The site on this DUF4286 family protein from Paraburkholderia poses a mixed chemical problem. Its helices, strands and loops present aromatic and aliphatic side chains alongside a histidine, a glutamate and exposed backbone, so a binder has to cover greasy surface without leaving buried polar groups unpaired.

The target sequence is: MKRHALIVFSNPVPGRESEFNEWYSQRHIQDVLEVPGFLSAQRFRLAQDDANAQWQYLAIYEFEAELPEGVLAELFNRAGSARMVLSDAMDMQHYSATPWVAITEKLGANPNPNPNPNPNR

The starting nanobody (VHH) is: QVQLQESGGGLVQAGGSLRLSCAASGRTSILFSTGWFRQAPGKEREFVAAIFWYFGGTKYVDSVKGRFTISRDNSKNTVYLEMNSLKPEDTAVYYCGARSFYDNDPSDFDPIDYWGQGTQVTVSS

Backbone model:
Amino acid sequence: MKRHALIVFSNPVPGRESEFNEWYSQRHIQDVLEVPGFLSAQRFRLAQDDANAQWQYLAIYEFEAELPEGVLAELFNRAGSARMVLSDAMDMQHYSATPWVAITEKLGANPNPNPNPNPNR
Amino acid sequence: QVQLQESGGGLVQAGGSLRLSCAASGRTSILFSTGWFRQAPGKEREFVAAIFWYFGGTKYVDSVKGRFTISRDNSKNTVYLEMNSLKPEDTAVYYCGARSFYDNDPSDFDPIDYWGQGTQVTVSS
Repeated sequence: MKRHALIVFSNPVPGRESEFNEWYSQRHIQDVLEVPGFLSAQRFRLAQDDANAQWQYLAIYEFEAELPEGVLAELFNRAGSARMVLSDAMDMQHYSATPWVAITEKLGANPNPNPNPNPNR
Repeated sequence: QVQLQESGGGLVQAGGSLRLSCAASGRTSILFSTGWFRQAPGKEREFVAAIFWYFGGTKYVDSVKGRFTISRDNSKNTVYLEMNSLKPEDTAVYYCGARSFYDNDPSDFDPIDYWGQGTQVTVSS
């Protein structure tokens, strides 16, 4: 089993951004987390306003699998069904979803380093 | 590796209908989108329609909106193009093209990762 990230870029239909965000944040990311293999989800918006940017919103998911194909096939099979209702406030003609495989452990910051560090690192 | 095979082309009178099929085989679980493209004699290959897997959206070139419908059958790894109210200007070789979700931007229809060999559609007046 290897850790992966699914990187999803998307946009709301013009004039329906609030409806898009409500559906995505309150329903969709939870439905994605129910797909076997998914571990976490977080949504982001473009940090600097730019009406001409290709993508205004980002979702980052983490999942475990040997290969991403099986996990993503199940995600895609659920999308649009009763288990994963979709919103027409999303621009469904322009979005991106790409899997990435981890090449390191997930490292966290250490605010209290070990006072006796291992001399043979 | 993915292989695509088109079928369903032929000769039809103006105002008639055809249904094209694009059957995918091989490592089909990597596919993110599948589309139809066409090339008339002496012209560049142009986008016709596409369907996406995740959010399921469809896209059409303006000249076919309301006449053509793209759909998929996940159990058969097959994408269809139902073409109604056909016109002589729809005459072309129709190609199935597919894109993998391993591309940096799989919603882009150009470039396509996998192509079929094409099927001829001829609409007589």

All structures and outcomes here are computed predictions, untested by experiment. Numbering runs sequentially along each chain and follows no antibody scheme.

At the start, the binder's CDR1 lies against target E69 and F76, CDR2 reaches across to target H28 and Y95, and CDR3 meets target P68, L72 and P99. Each mutant is built on and compared with the current lead, initially this starting design.

The first mutant is F52→T/Y54→M/S107→T. In CDR2, F52 rests on target Y95, while Y54 hydrogen-bonds to target H28 and lies among V8, L75, F76, A79, Y95 and A97. S107 in CDR3 grazes target W55 and Y95. This mutant's affinity is estimated to be far lower than that of the current lead. It has no reliable pose; lost aromatic packing is a plausible cause, but no single mutation can be blamed.

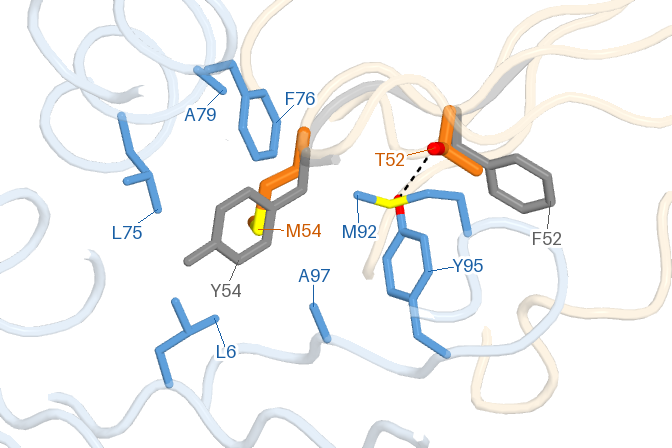
Y54→M/F52→T near target L75, F76 and Y95, with old side chains gray, new ones orange and target residues blue. The close-ups each come from a single predicted structure, whose polar contacts are dashed; the discussion ignores those that don't recur across predictions.

D105→W replaces a CDR3 aspartate that has no lasting target contact. The prediction for D105→W on the target is probable impairment. The tryptophan finds no steady partner either, and binder F101 loses contact with target E69, so the added bulk may disturb the loop.

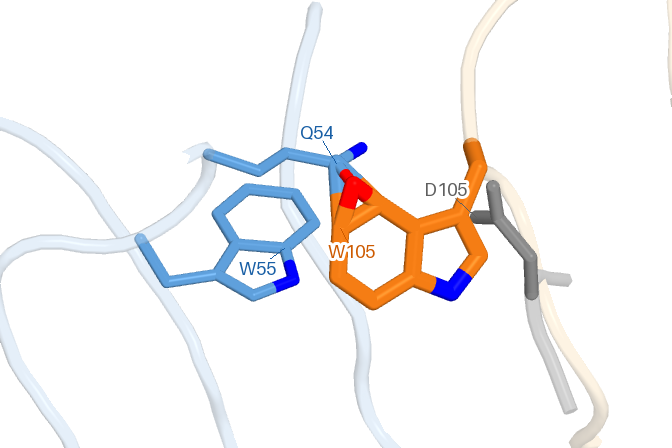
D105→W near target Q54 and W55, with the old binder laid onto the new pose.

Y54→L changes only the CDR2 tyrosine that bonds to target H28 and lies against L75 and F76. What happens to predicted binding is that it drops steeply. No dependable placement emerges. Leucine is hydrophobic but has neither ring nor hydroxyl, which suggests that greasiness alone is insufficient here.

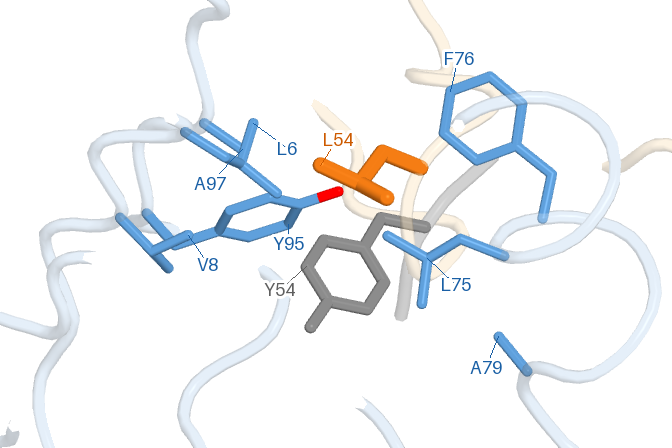
Y54→L among target V8, L75, F76 and Y95.

S29→E alters a CDR1 serine that leans on target E69. If it is introduced, the computed verdict for binding is severe impairment. The binder's position becomes uncertain, possibly because the new carboxylate repels that of target E69.

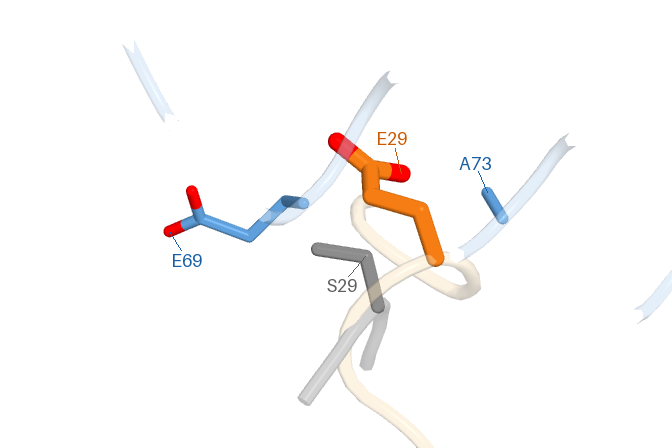
S29→E beside target E69 and A73.

F52→R/Y54→K/D103→N replaces the CDR2 rings that meet target Y95, H28 and F76, plus a CDR3 aspartate that brushes target T98. The change seems to hurt predicted binding badly. The complex is too uncertain to read for contacts, though putting positive charges against largely nonpolar surface is likely to be costly.

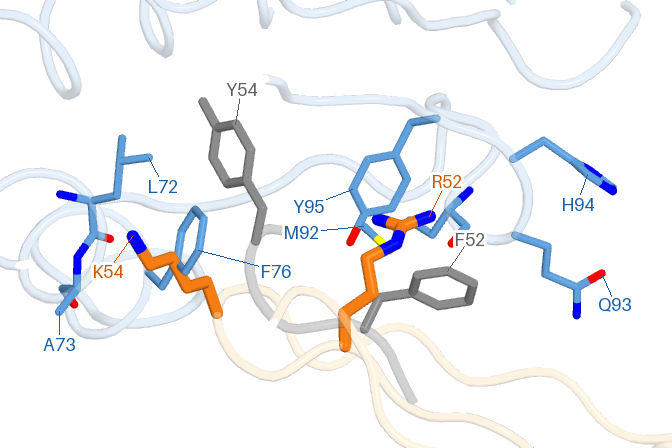
Y54→K/F52→R laid onto the earlier design's pose, near target F76, Q93 and Y95.

F55→W enlarges a CDR2 residue that sits among target V8, W23, H28, L86, M90 and Y95 and makes a backbone hydrogen bond to that tyrosine. F55→W is a large loss for modelled binding. No convincing pose remains, perhaps because a pocket that fits a phenyl ring cannot take an indole.

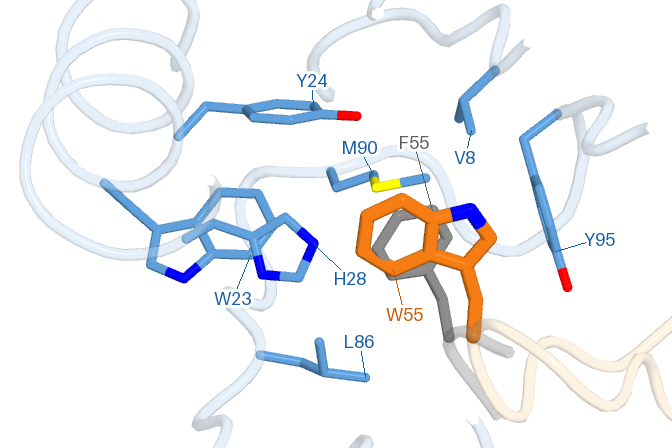
F55→W among target W23, H28, L86, M90 and Y95.

S29→K puts a lysine in place of the CDR1 serine next to target E69. This mutant's affinity is estimated to be higher than that of the current lead, and the mutation is carried forward. K29 keeps the contact with target E69 and also reaches A73. Since glutamate is also long yet fares badly here, charge complementarity is a likely contributor, although no salt bridge is seen.

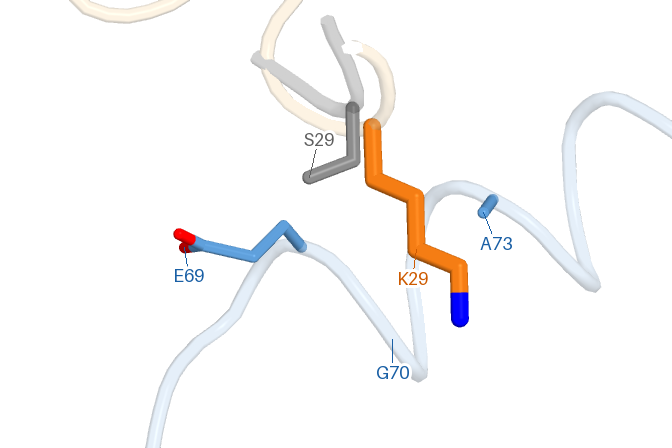
S29→K beside target E69, G70 and A73.

F52→R/Y54→K/G57→I pairs basic replacements for the rings on target Y95 and H28 with the mutation of a CDR2 glycine that skims target M92. The prediction on the target is probable impairment, and a large one. The binder cannot be placed with confidence. Trading rings for charges may again be responsible, and isoleucine may also restrict a backbone that glycine leaves flexible.

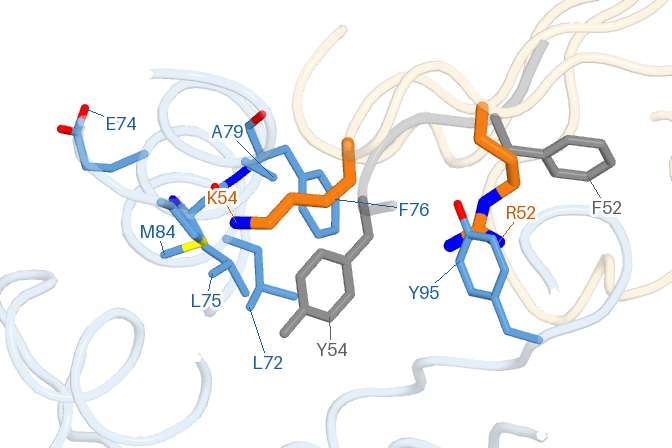
Y54→K/F52→R laid onto the earlier design's pose, near target L75, F76 and Y95.

D105→W is now made in the K29 background, where the aspartate still has no regular target partner. What happens to computed binding is that it goes down. W105 only grazes target Q93. Binder W53 gains target L6, L72 and L75, but binder F32 loses target Y95 and A97, and binder F52 also comes off Y95. The rearranged packing apparently costs more than it returns.

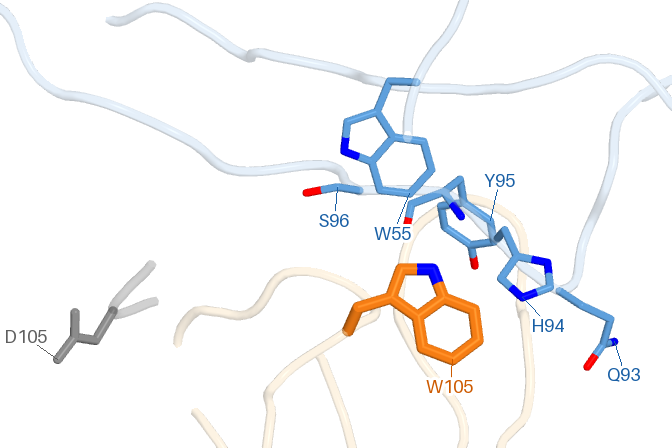
D105→W near target W55, Q93 and Y95, with the old binder laid onto the new pose.

R27→K/T58→I/Y102→W touches every CDR. R27 forms a salt bridge with target E69, T58 has a backbone hydrogen bond to target Q93, and Y102 bonds to target E69 while resting on P68 and P99. If these mutations are introduced, the expected verdict for binding is severe impairment. No trustworthy pose is found. Disturbed bonding around target E69 could be the reason, but the effects cannot be separated.

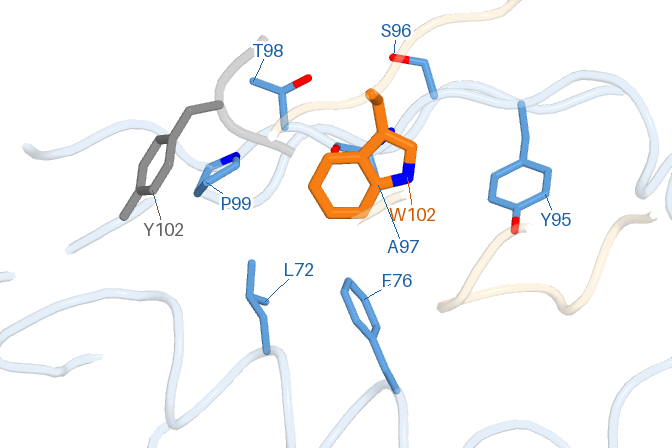
Y102→W laid onto the earlier design's pose, near target L72, F76 and P99.

Y54→K on its own replaces the tyrosine that bonds to target H28 and contacts V8, L75, F76 and A79. The change seems to hurt modelled binding greatly. The binder adopts a different pose, with K54 lying on target F76 and hydrogen-bonding to its backbone. As with leucine, the inference is that this position needs tyrosine's combination of a flat ring and a polar tip.

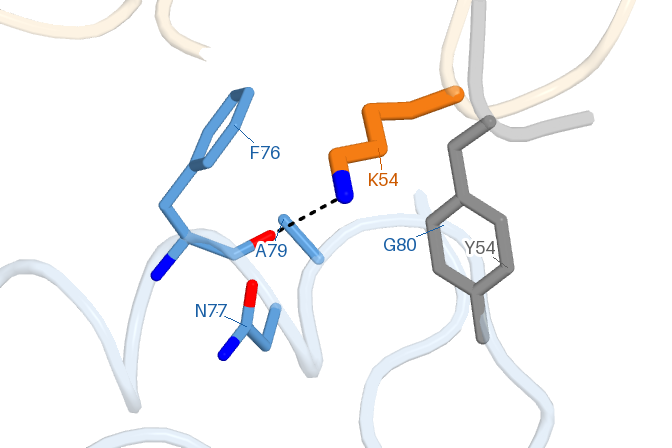
Y54→K near target F76, N77 and A79, with the old binder laid onto the new pose.

I30→Y puts an aromatic ring where a CDR1 isoleucine touches target E69. I30→Y is a large loss for predicted binding. Y30 still meets E69, but binder F32, F55 and F101 lose contact with target Y95, W23 and E69, respectively. The larger side chain may lever other parts of the interface out of place.

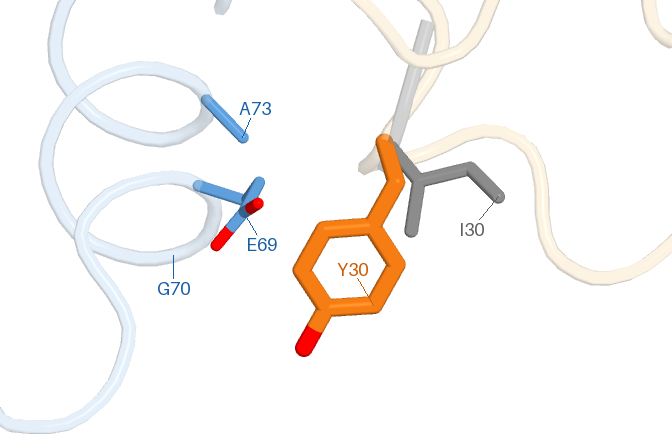
I30→Y near target E69, G70 and A73, with the old binder laid onto the new pose.

F101→M/D105→W/P106→S lies wholly in CDR3. In the current lead, F101 contacts target E69, L72, F76 and P99, D105 has no stable partner, and P106 makes a backbone hydrogen bond to target Q54. This mutant's affinity is estimated to be higher than that of the current lead, and all three mutations are kept.

W105 now nestles among target L6, L72, F76, A97 and P99, with a backbone-to-backbone hydrogen bond to A97. M101 covers target P68, E69, L72 and F76, while S106 just brushes target Y95. Binder S107 gains a bond to the backbone of target Q93 and binder F55 reaches target M92, although binder F32, F52 and Y54 each give up some packing. Because D105→W alone is unfavorable in both earlier backgrounds, a flexible methionine, the removal of proline, or both probably let the indole reach this hydrophobic patch.

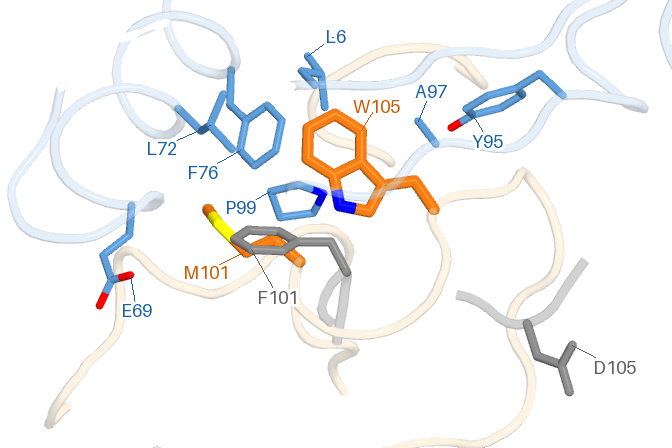
F101→M/D105→W among target L6, L72, F76, A97 and P99.

R27→Q/L31→Y/S106→D replaces the arginine paired with target E69, a CDR1 leucine lightly touching target F76, and the serine near target Y95. The forecast on the target is probable impairment, by a wide margin. Q27 and D106 hold no steady contact, Y31 only skims target F76, and the pose shifts. Binder F52 and T58 regain target Y95 and Q93, but binder K29, M101 and F55 lose target A73, P68 and W23, respectively. The missing salt bridge is a reasonable suspect, though it is not tested alone.

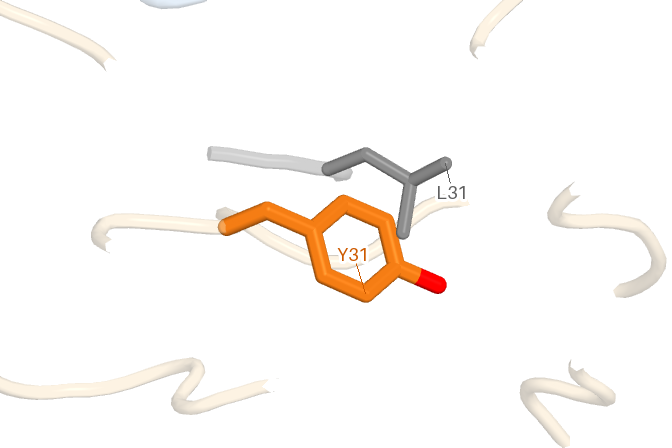
L31→Y, with no target residue close enough to be drawn.

T34→I changes a CDR1 threonine that makes no persistent contact with the target. If it is introduced, the predicted verdict for binding is severe impairment. There is no reliable pose, and the contacts do not explain why; the threonine may support the binder's own loop structure.

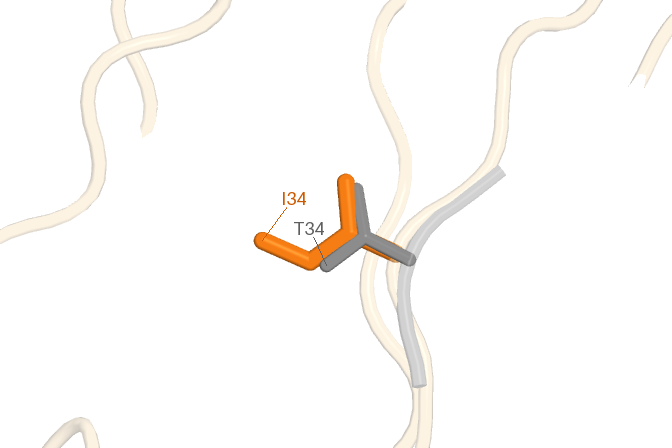
T34→I laid onto the earlier design's pose, with no target residue close enough to be drawn.

R99→K keeps the positive charge at a CDR3 position without steady target contact. With this mutation, the computed verdict for binding is improvement, and the mutant becomes the current lead. K99 does not engage the target either, so the contacts offer no explanation, and any effect is presumably indirect.

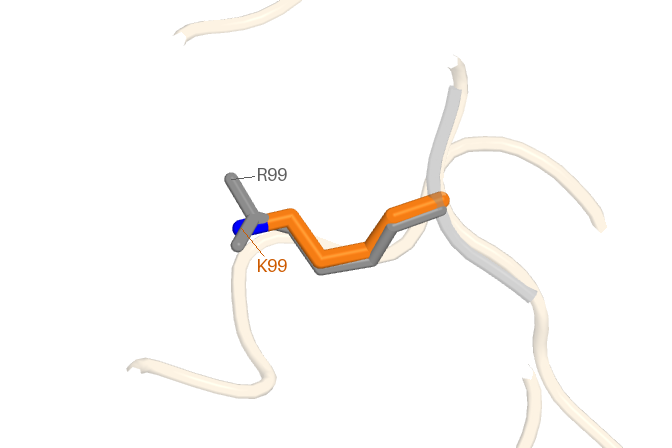
R99→K, with no target residue close enough to be drawn.

Y102→I replaces the CDR3 tyrosine that rests on target P68 and hydrogen-bonds to E69. The change seems to hurt predicted binding severely. I102 holds neither contact. Binder Y54 regains target V8 and binder G56 a backbone bond to target Y95, but binder F55 loses target W23 and M92, and binder M101 loses target P68. A short, branched side chain without a hydroxyl probably cannot secure this edge of the site.

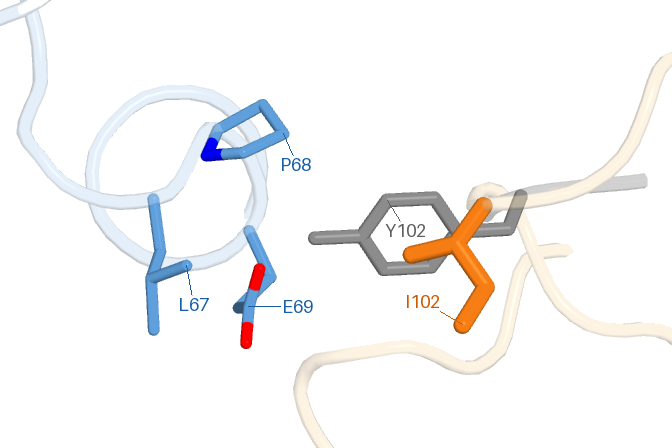
Y102→I beside target L67, P68 and E69.

The best design overall carries S29→K/R99→K/F101→M/D105→W/P106→S. It has a confidently modelled interface and is predicted to bind far better than the start.

Its sequence is: QVQLQESGGGLVQAGGSLRLSCAASGRTKILFSTGWFRQAPGKEREFVAAIFWYFGGTKYVDSVKGRFTISRDNSKNTVYLEMNSLKPEDTAVYYCGAKSMYDNWSSDFDPIDYWGQGTQVTVSS

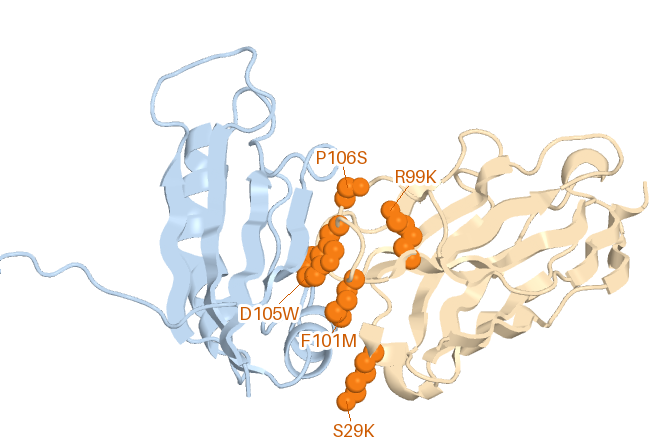
The whole final complex, with the target pale blue, the binder pale orange and the side chains that differ from the start as orange spheres.

Against this target, the predictions favor closely fitted aromatics in CDR2: a tyrosine at 54 that bonds to target H28 while covering L75 and F76, and a phenylalanine at 55 among target W23, L86, M90 and Y95. In CDR3 they favor a tryptophan at 105 against target L6, L72, F76 and P99, but only in the company of M101 and S106 among the combinations tried. Around target E69 they favor positive charge and hydrogen-bond donors, supplied by binder R27, K29 and Y102. Away from direct contact, they prefer threonine at binder position 34 and lysine at 99.

The binder changes they disfavor are an acid at 29, aliphatic or charged replacements for Y54, extra bulk at 30 or 55, loss of the tyrosine at 102, and a tryptophan at 105 in an otherwise unchanged loop.